# Side-chain requirements for a minibinder against proteasome assembly chaperone 3

The site on gastropod proteasome assembly chaperone 3 poses a mixed chemical problem. Its strands expose hydrophobic side chains, while the surrounding loops present charges and backbone groups. A binder must cover the former without stranding the latter away from water or a polar partner. All structures and binding effects described here are computed, and however plausible, none has been measured.

Target sequence: MAASVDDTRSKFPVSTNQVAYEVNGIPSEIVVSQFTDKLFIVVTQYKKIGTVLQINKEVILDEMQQASTVYNIKVLLGKDEPLTHVIAKNLTSEINTNKQIILTVALKDSSPQTVKILKSLIKDCVC

Starting 86-residue minibinder: DFFFKLLEKEMEKLVGKNKKVSKKEKRETLEGFYQKVDRQMRRIFGEDEDDEDDEDYTEKEKEKVRNIFVNLLKDYINEFAEWANQ

Computed backbone of the complex, before any changes:
Amino acid sequence: MAASVDDTRSKFPVSTNQVAYEVNGIPSEIVVSQFTDKLFIVVTQYKKIGTVLQINKEVILDEMQQASTVYNIKVLLGKDEPLTHVIAKNLTSEINTNKQIILTVALKDSSPQTVKILKSLIKDCVC
Amino acid sequence: DFFFKLLEKEMEKLVGKNKKVSKKEKRETLEGFYQKVDRQMRRIFGEDEDDEDDEDYTEKEKEKVRNIFVNLLKDYINEFAEWANQ
Repeated sequence: MAASVDDTRSKFPVSTNQVAYEVNGIPSEIVVSQFTDKLFIVVTQYKKIGTVLQINKEVILDEMQQASTVYNIKVLLGKDEPLTHVIAKNLTSEINTNKQIILTVALKDSSPQTVKILKSLIKDCVC
Repeated sequence: DFFFKLLEKEMEKLVGKNKKVSKKEKRETLEGFYQKVDRQMRRIFGEDEDDEDDEDYTEKEKEKVRNIFVNLLKDYINEFAEWANQ
């Protein structure tokens, strides 16, 4: 056992978690890297990068002082369609963060069932 | 990889005076994250497009995404340097 442990150095704040899981028969990979000011998230089911998005969650108070969460989603690469935004919102909906999210998404199966499973896996990687 | 060596040089520039962090630790930390990002970059520009039905990425779109990933790697280095220099 070492005579002392040098604990003057905090842990490096960027963590990376990765999981590979078969979702409805489709091999899926999730990578989450947590930076001080942002999250980098990869969700992929095939050999393409797919869509790259920038997501910012903002809490907006209305005139009644009721809070709501607004998603500002910018498609940086790929098709910018309503479904693209719906999938991105759902995949990141359980992440409790005010950090900017950079998300890459390549899905063979974008069914609600698959998206529900993937968002749970993403949440687990953030912890 | 030549690009990885350039990233190592940038890391050393930012952290090189810090005696609490070994050269091996700098390299291993960067290499782990670099490999994950490099895999994503290869998906954009790699040889796996032979089963593509899709909309081709323009050269401008490819360059934009490359810059996003390069900046991600630079941000990682900056985070490491800030942490190491505490």

The binder meets the target mainly through helices 2 and 3 and the acidic loop between them. Each variant is made from the working design, the best so far, and compared with it. Substitutions always refer to the binder.

## Helix 3 and the binder's loops

The p.Phe80Tyr substitution adds a hydroxyl to a helix 3 ring that rests on target Phe12. The variant's predicted engagement with the target fades, and it is set aside. Tyr80 keeps that contact, but the pose shifts: binder Phe2 and Phe4 reach the target, while binder Phe33, Lys36 and Arg39 lose contacts. The loss may reflect this rearrangement more than the local chemistry.

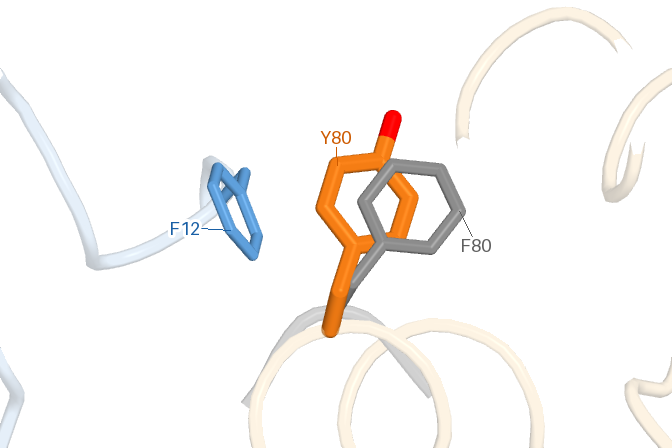
Close-up of p.Phe80Tyr beside target Phe12, with the old side chain in gray, the new one in orange and target residues in blue. The close-ups each come from a single predicted structure, whose polar contacts are dashed; only those that persist from model to model count as bonds in the text.

In p.Tyr57Asp, a carboxylate replaces a loop tyrosine that lies against target Ile49 and Leu77 and hydrogen-bonds to the backbone of target Gly50. The modelled grip is looser than before. No reliable pose emerges, but a short, charged side chain seems ill suited to covering these hydrophobic residues.

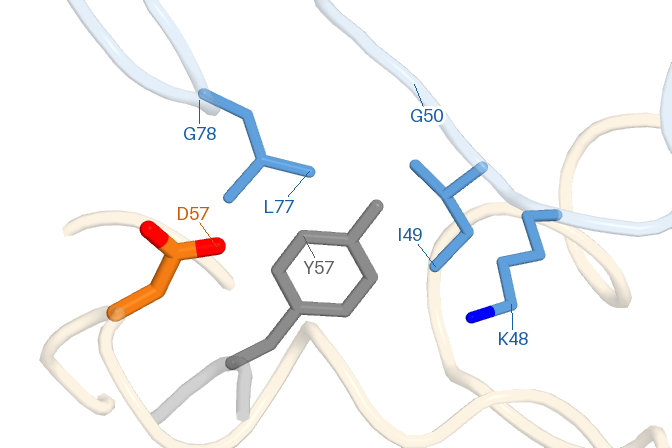
The p.Tyr57Asp site with target Ile49, Gly50 and Leu77.

The p.Tyr57Gln variant puts a neutral amide in place of the same ring. It is predicted to engage the target less strongly than the working design, again without a dependable pose. Charge alone therefore cannot explain both results, which suggest a need for the ring's size and nonpolar surface. Tyr57 stays.

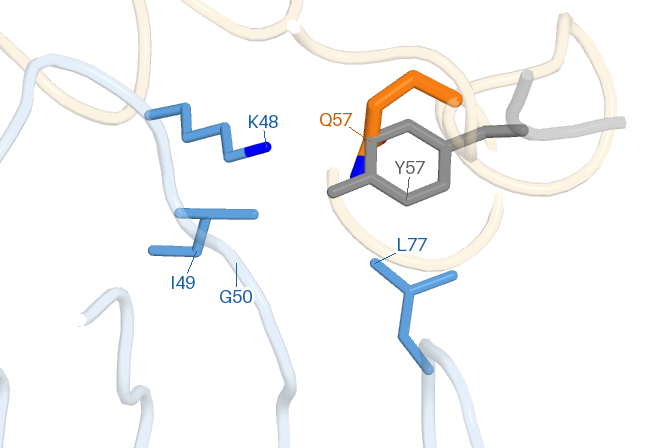
The p.Tyr57Gln site with target Ile49, Gly50 and Leu77.

The p.Val21Asp substitution changes a loop valine that only grazes target Arg9. The computed complex seems much more loosely bound, and the valine is kept. The variant cannot be placed with confidence, and so marginal a contact does not explain the loss.

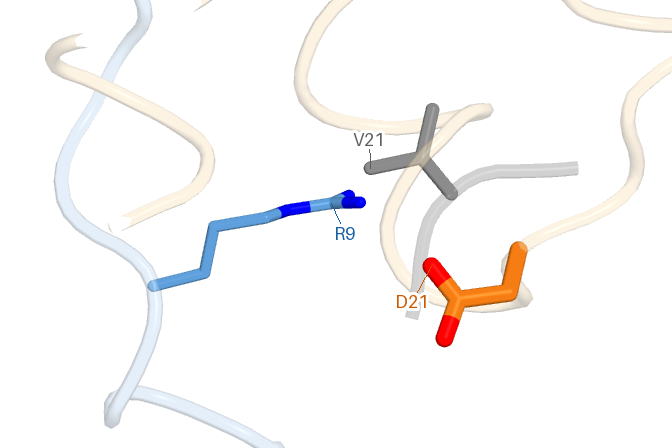
The p.Val21Asp variant laid onto the earlier pose, near target Arg9.

## The target's strands and N-terminal loop

In helix 2, p.Lys36Ile replaces a lysine that leans on target Thr16. Engagement likely intensifies in the model, and this variant becomes the working design. Ile36 lightly touches target Thr16, Gln18 and Val31, and binder Arg43 gains a contact with target Tyr46. A compact nonpolar group may suit this strand surface better than a flexible cation, although its direct contacts are faint.

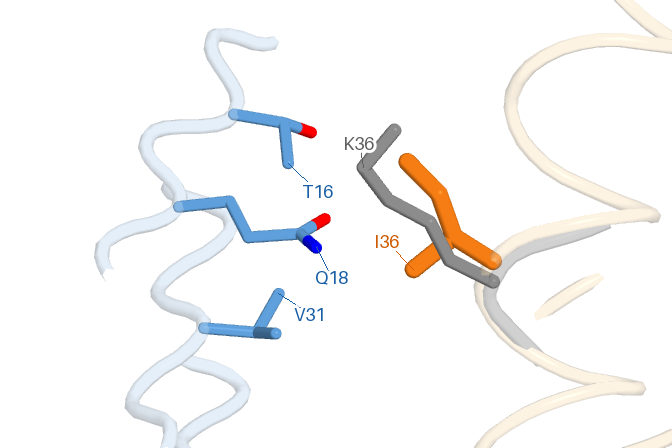
The p.Lys36Ile site with target Thr16, Gln18 and Val31.

The p.Glu52Asn substitution removes a charge from the acidic loop, at a position with no lasting target contact. The predicted grip is about as tight as before, so it is not adopted. Asn52 also finds no steady partner, consistent with a side chain left in solvent.

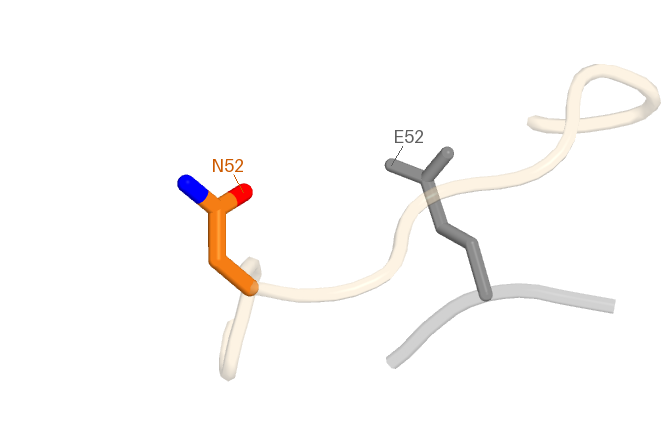
The p.Glu52Asn site, with the old binder laid onto the new pose and no target residue close enough to draw.

The p.Phe80Tyr substitution returns, now alongside Ile36, at the ring that meets target Phe12. This variant is predicted to engage the target more strongly than the working design and replaces it. Tyr80 retains the aromatic contact without a new hydrogen bond, so the contacts do not explain the gain. The opposite outcomes suggest that its effect depends on the rest of the binder, perhaps through Ile36 steadying the pose.

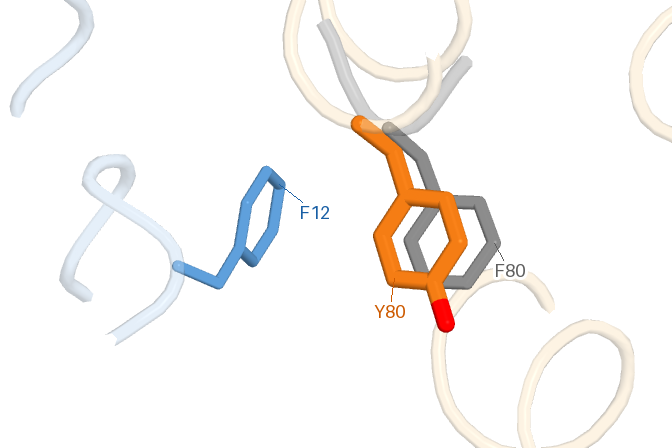
The p.Phe80Tyr substitution in the Ile36 background, beside target Phe12.

The p.Val65Ile/p.Glu79Arg variant alters helix 3 in two places. Val65 contacts target Leu77, while Glu79 lies against target Val14, Phe35 and Thr36, hydrogen-bonds to the side chain and backbone of Thr36, and sits near the like-charged target Asp37. The modelled complex seems far more loosely bound, and neither substitution is kept. No trustworthy pose results. Arginine could pair with Asp37 but cannot accept hydrogen bonds as glutamate does, and isoleucine might crowd its site; the two effects cannot be separated.

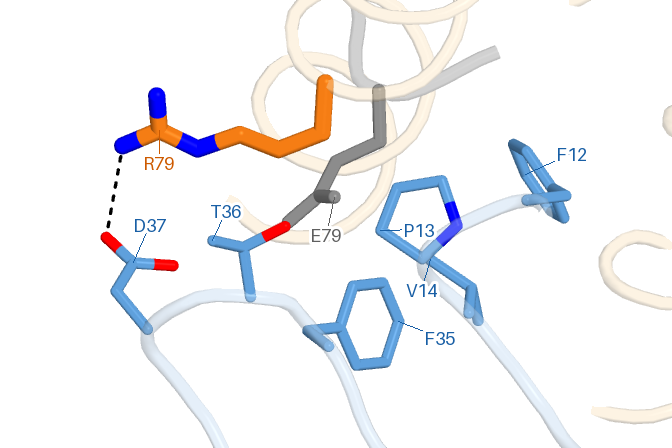
The p.Glu79Arg site with target Val14, Phe35, Thr36 and Asp37.

At the C-terminus, p.Gln86Met replaces a glutamine that brushes target Ser10. Predicted engagement remains roughly steady, and the working design is unchanged. Met86 makes no persistent contact, and the small adjustments around binder Arg43 and Tyr57 bring no evident benefit. This terminal side chain probably contributes little.

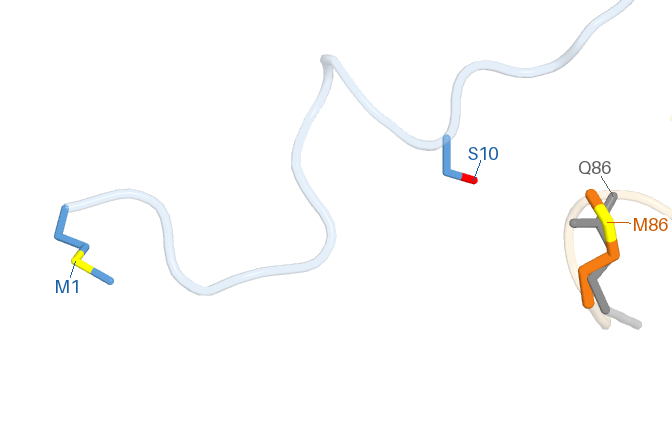
The p.Gln86Met site with target Met1 and Ser10.

The p.Asp50Gln/p.Trp83Ile variant changes a loop aspartate without a stable partner and a helix 3 tryptophan that spans target Arg9 through Pro13, hydrogen-bonding to Ser10 and the Lys11 backbone. The computed grip is far looser than before, and the pair is dropped. Gln50 remains unengaged, Ile83 reaches only target Pro13, and binder Tyr76 loses target Phe12, although binder Asp51 gains target Lys48. Losing the indole's broad face and hydrogen-bond donor is the likelier cause, but it is not tested alone.

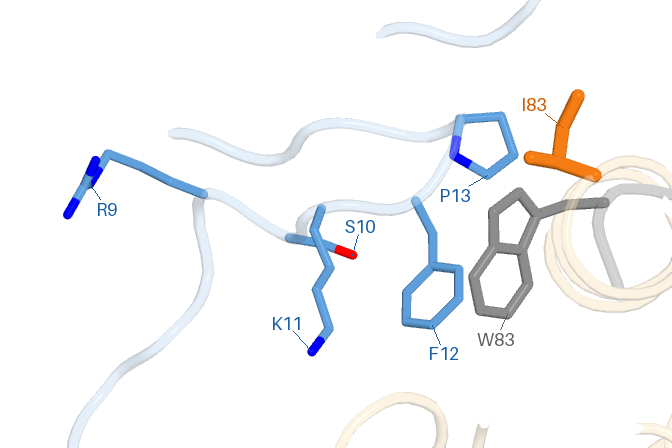
The p.Trp83Ile site with the target loop from Arg9 to Pro13.

## The acidic loop and its flanking helices

The p.Asp54Glu/p.Lys62Ile variant lengthens a loop acid and removes a helix 3 charge, neither in steady contact with the target. It is predicted to engage the target more strongly than the working design, and both substitutions are carried forward. Glu54 just reaches target Lys48, while Ile62 stays off the interface. Binder Arg43 trades target Tyr46 for Lys47 and Lys48 and forms a backbone-to-backbone hydrogen bond with target Ile49. Better seating against this basic loop may explain the gain, which cannot be assigned to either substitution.

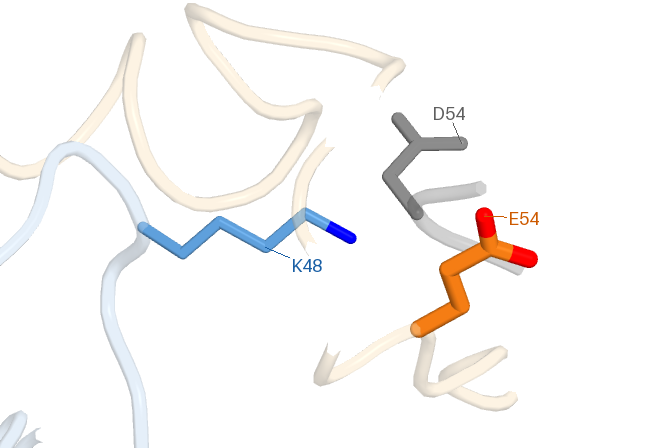
The p.Asp54Glu site near target Lys48, with the old binder laid onto the new pose.

The p.Lys23Ile/p.Asp56Gly variant changes a helix 2 lysine and a loop aspartate, both lacking regular target contacts. The modelled complex seems more loosely bound, so neither is retained. The new residues also stay clear of the target. Binder Gln40 and Trp83 gain contacts, but binder Asp53 loses its backbone hydrogen bond to target Lys48. Glycine may make the loop too flexible, though Ile23 could also contribute.

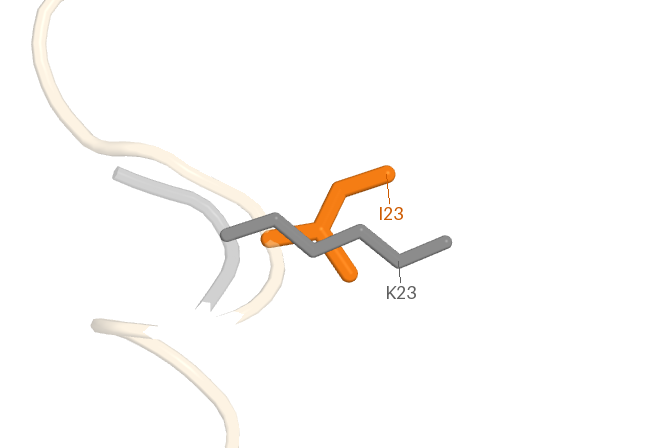
The p.Lys23Ile site, with no target residue close enough to draw.

In helix 2, p.Gln40Tyr enlarges a residue that sits against target Val42. Predicted engagement fades sharply, and Gln40 stays. Tyr40 holds no steady contact, binder Phe69 loses target Thr104, and the bond from binder Asp53 to target Lys48 disappears. The rigid ring probably does not fit the space that glutamine occupies.

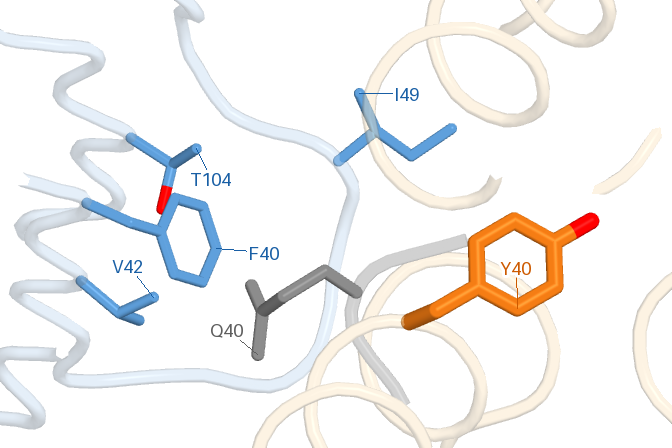
The p.Gln40Tyr site with target Phe40, Val42, Ile49 and Thr104.

The p.Asp48Trp substitution puts a large aromatic group where a loop aspartate skims target Lys47. The expected grip is looser than before, and the variant is discarded. Trp48 touches that lysine just as faintly. Binder Lys20 and Trp83 gain contact with target Arg9, but binder Arg43 loses its backbone bond to target Ile49. A negative charge may suit this lysine-bearing loop better than bulk does.

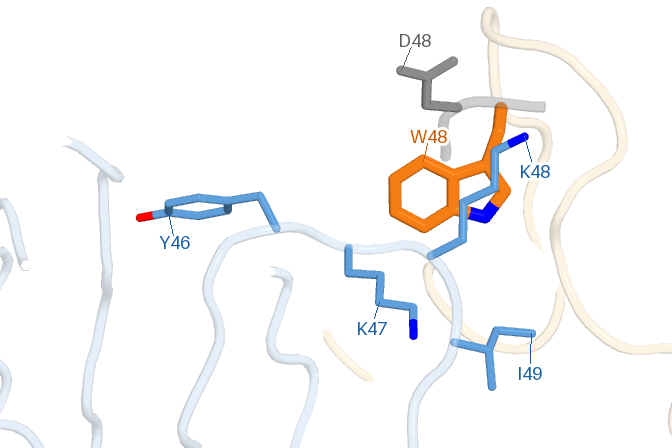
The p.Asp48Trp site with target Tyr46, Lys47, Lys48 and Ile49.

In helix 3, p.Ile68Phe enlarges a side chain that contacts target Leu76. The variant is predicted to engage the target far less strongly than the working design, which keeps Ile68. Phe68 touches both Leu76 and target Ile102, yet binder Arg43 separates from target Ile49 and binder Asp53 loses its bond to target Lys48. The ring may wedge the partners apart, adding a local contact at the expense of others.

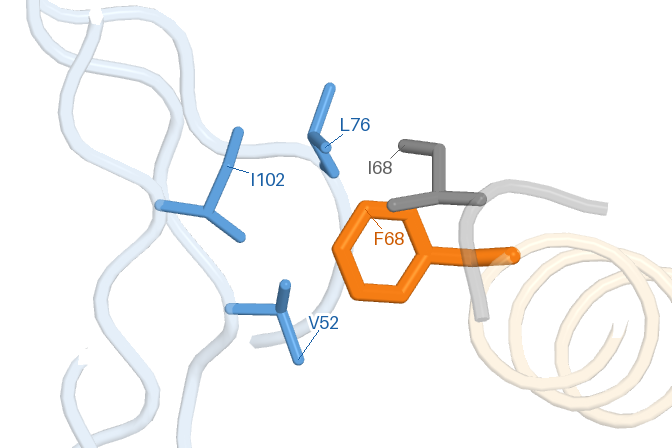
The p.Ile68Phe site with target Val52, Leu76 and Ile102.

The p.Arg43Ala substitution truncates the helix 2 residue that lies along target Lys47, Lys48 and Ile49. The computed complex seems more loosely bound, and the arginine is retained. Ala43 preserves the backbone bond to Ile49 and still touches Lys48 and Ile49, but no longer reaches Lys47. The long side chain thus appears to add useful contact beyond what the backbone supplies.

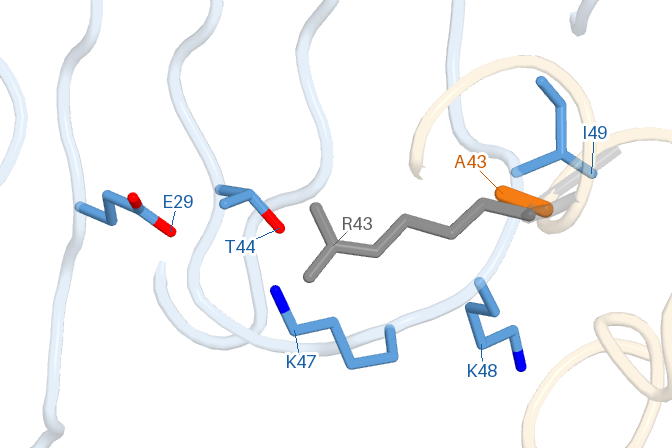
The p.Arg43Ala site with target Glu29, Thr44, Lys47, Lys48 and Ile49.

## The surface around target Phe12 and Phe35

The p.Glu79Ser substitution shortens the helix 3 glutamate that contacts target Val14 and Phe35 and hydrogen-bonds to target Thr36. Engagement likely fades in the model, so Glu79 stays. Ser79 only grazes target Phe12 and Val14, and gains elsewhere, including a salt bridge from binder Arg43 to target Glu29, do not compensate. Glutamate's reach and hydrogen bonds apparently outweigh any repulsion from target Asp37, a reading also compatible with the arginine variant.

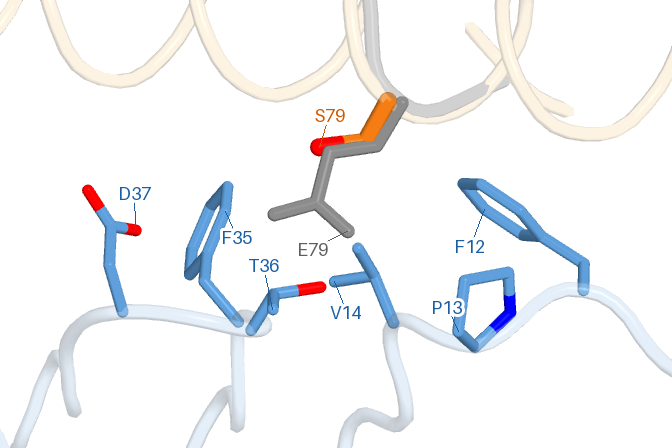
The p.Glu79Ser site with target Phe12, Val14, Phe35, Thr36 and Asp37.

The p.Thr29Glu/p.Asp56Gly variant changes a helix 2 threonine touching target Phe12, together with the loop aspartate that has no steady partner. The predicted grip is looser than before, and the pair is not kept. Binder Glu29 still meets Phe12, and Gly56 remains unengaged. Despite some new contacts, backbone bonds to target Lys48 and Ile49 are lost, as is binder Lys64's contact with target Leu76. Both Gly56 variants lose the Lys48 bond, which casts suspicion on glycine without isolating it.

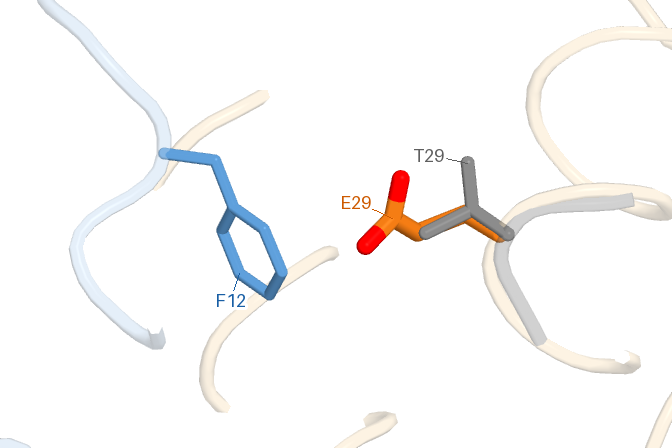
The p.Thr29Glu site beside target Phe12.

The p.Phe33Leu substitution removes a helix 2 ring nestled against target Phe35 and Phe40. The variant is predicted to engage the target much less strongly than the working design, and Phe33 is kept. No credible pose is obtained. Leucine is hydrophobic too, so the ring's size and flat shape probably matter here.

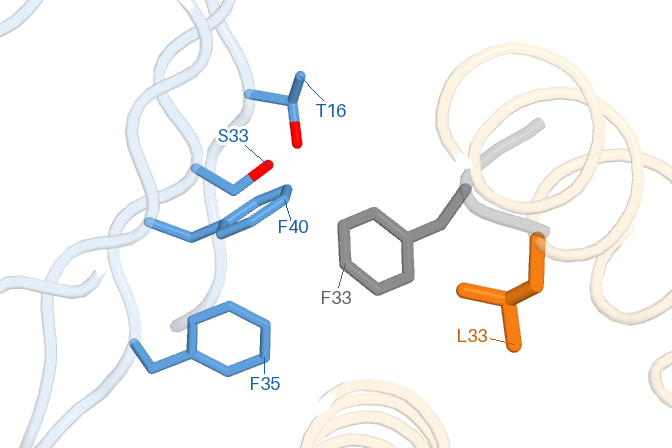
The p.Phe33Leu site with target Thr16, Ser33, Phe35 and Phe40.

## The overall interface

The best design carries p.Lys36Ile/p.Asp54Glu/p.Lys62Ile/p.Phe80Tyr. It is predicted to bind far better than the starting design, with a confidently modelled interface.

Final sequence: DFFFKLLEKEMEKLVGKNKKVSKKEKRETLEGFYQIVDRQMRRIFGEDEDDEDEEDYTEKEIEKVRNIFVNLLKDYINEYAEWANQ

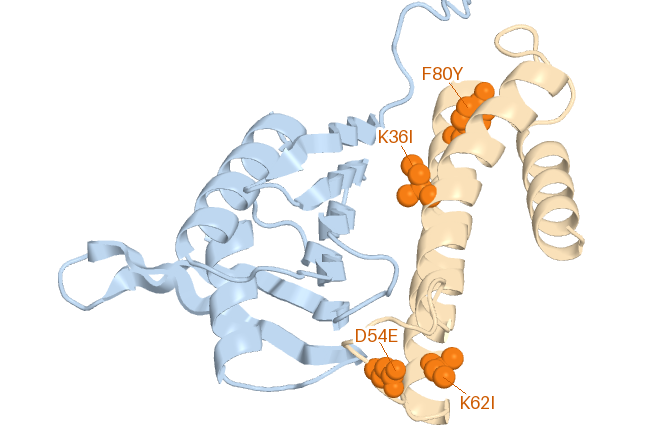
The final complex, with the target in pale blue, the binder in pale orange and side chains that differ from the start as orange spheres.

The predictions favor aromatic binder residues at position 33 against target Phe35 and Phe40, at 57 against target Ile49 and Leu77, and probably at 83 along the target's N-terminal loop. Binder Phe69, Leu72 and Tyr76 extend this nonpolar cover, and binder Arg39 and Asp75 form salt bridges with target Glu29 and Lys38, although none of these is varied.

Fit matters more than bulk in these models. They favor binder Ile36 over lysine beside target Val31, Gln40 over tyrosine, and Ile68 over phenylalanine, with Tyr80 preferred only once Ile36 is present. They also favor Glu79 hydrogen-bonded to target Thr36, a long Arg43, and an acidic loop seated against target Lys47 and Lys48, with Glu54 and Ile62 supported only as a pair. The changes to avoid are shrinking the aromatic anchors, enlarging positions 40 and 68, placing aspartate at 21 or tryptophan at 48, and disturbing the backbone hydrogen bonds to target Lys48 and Ile49.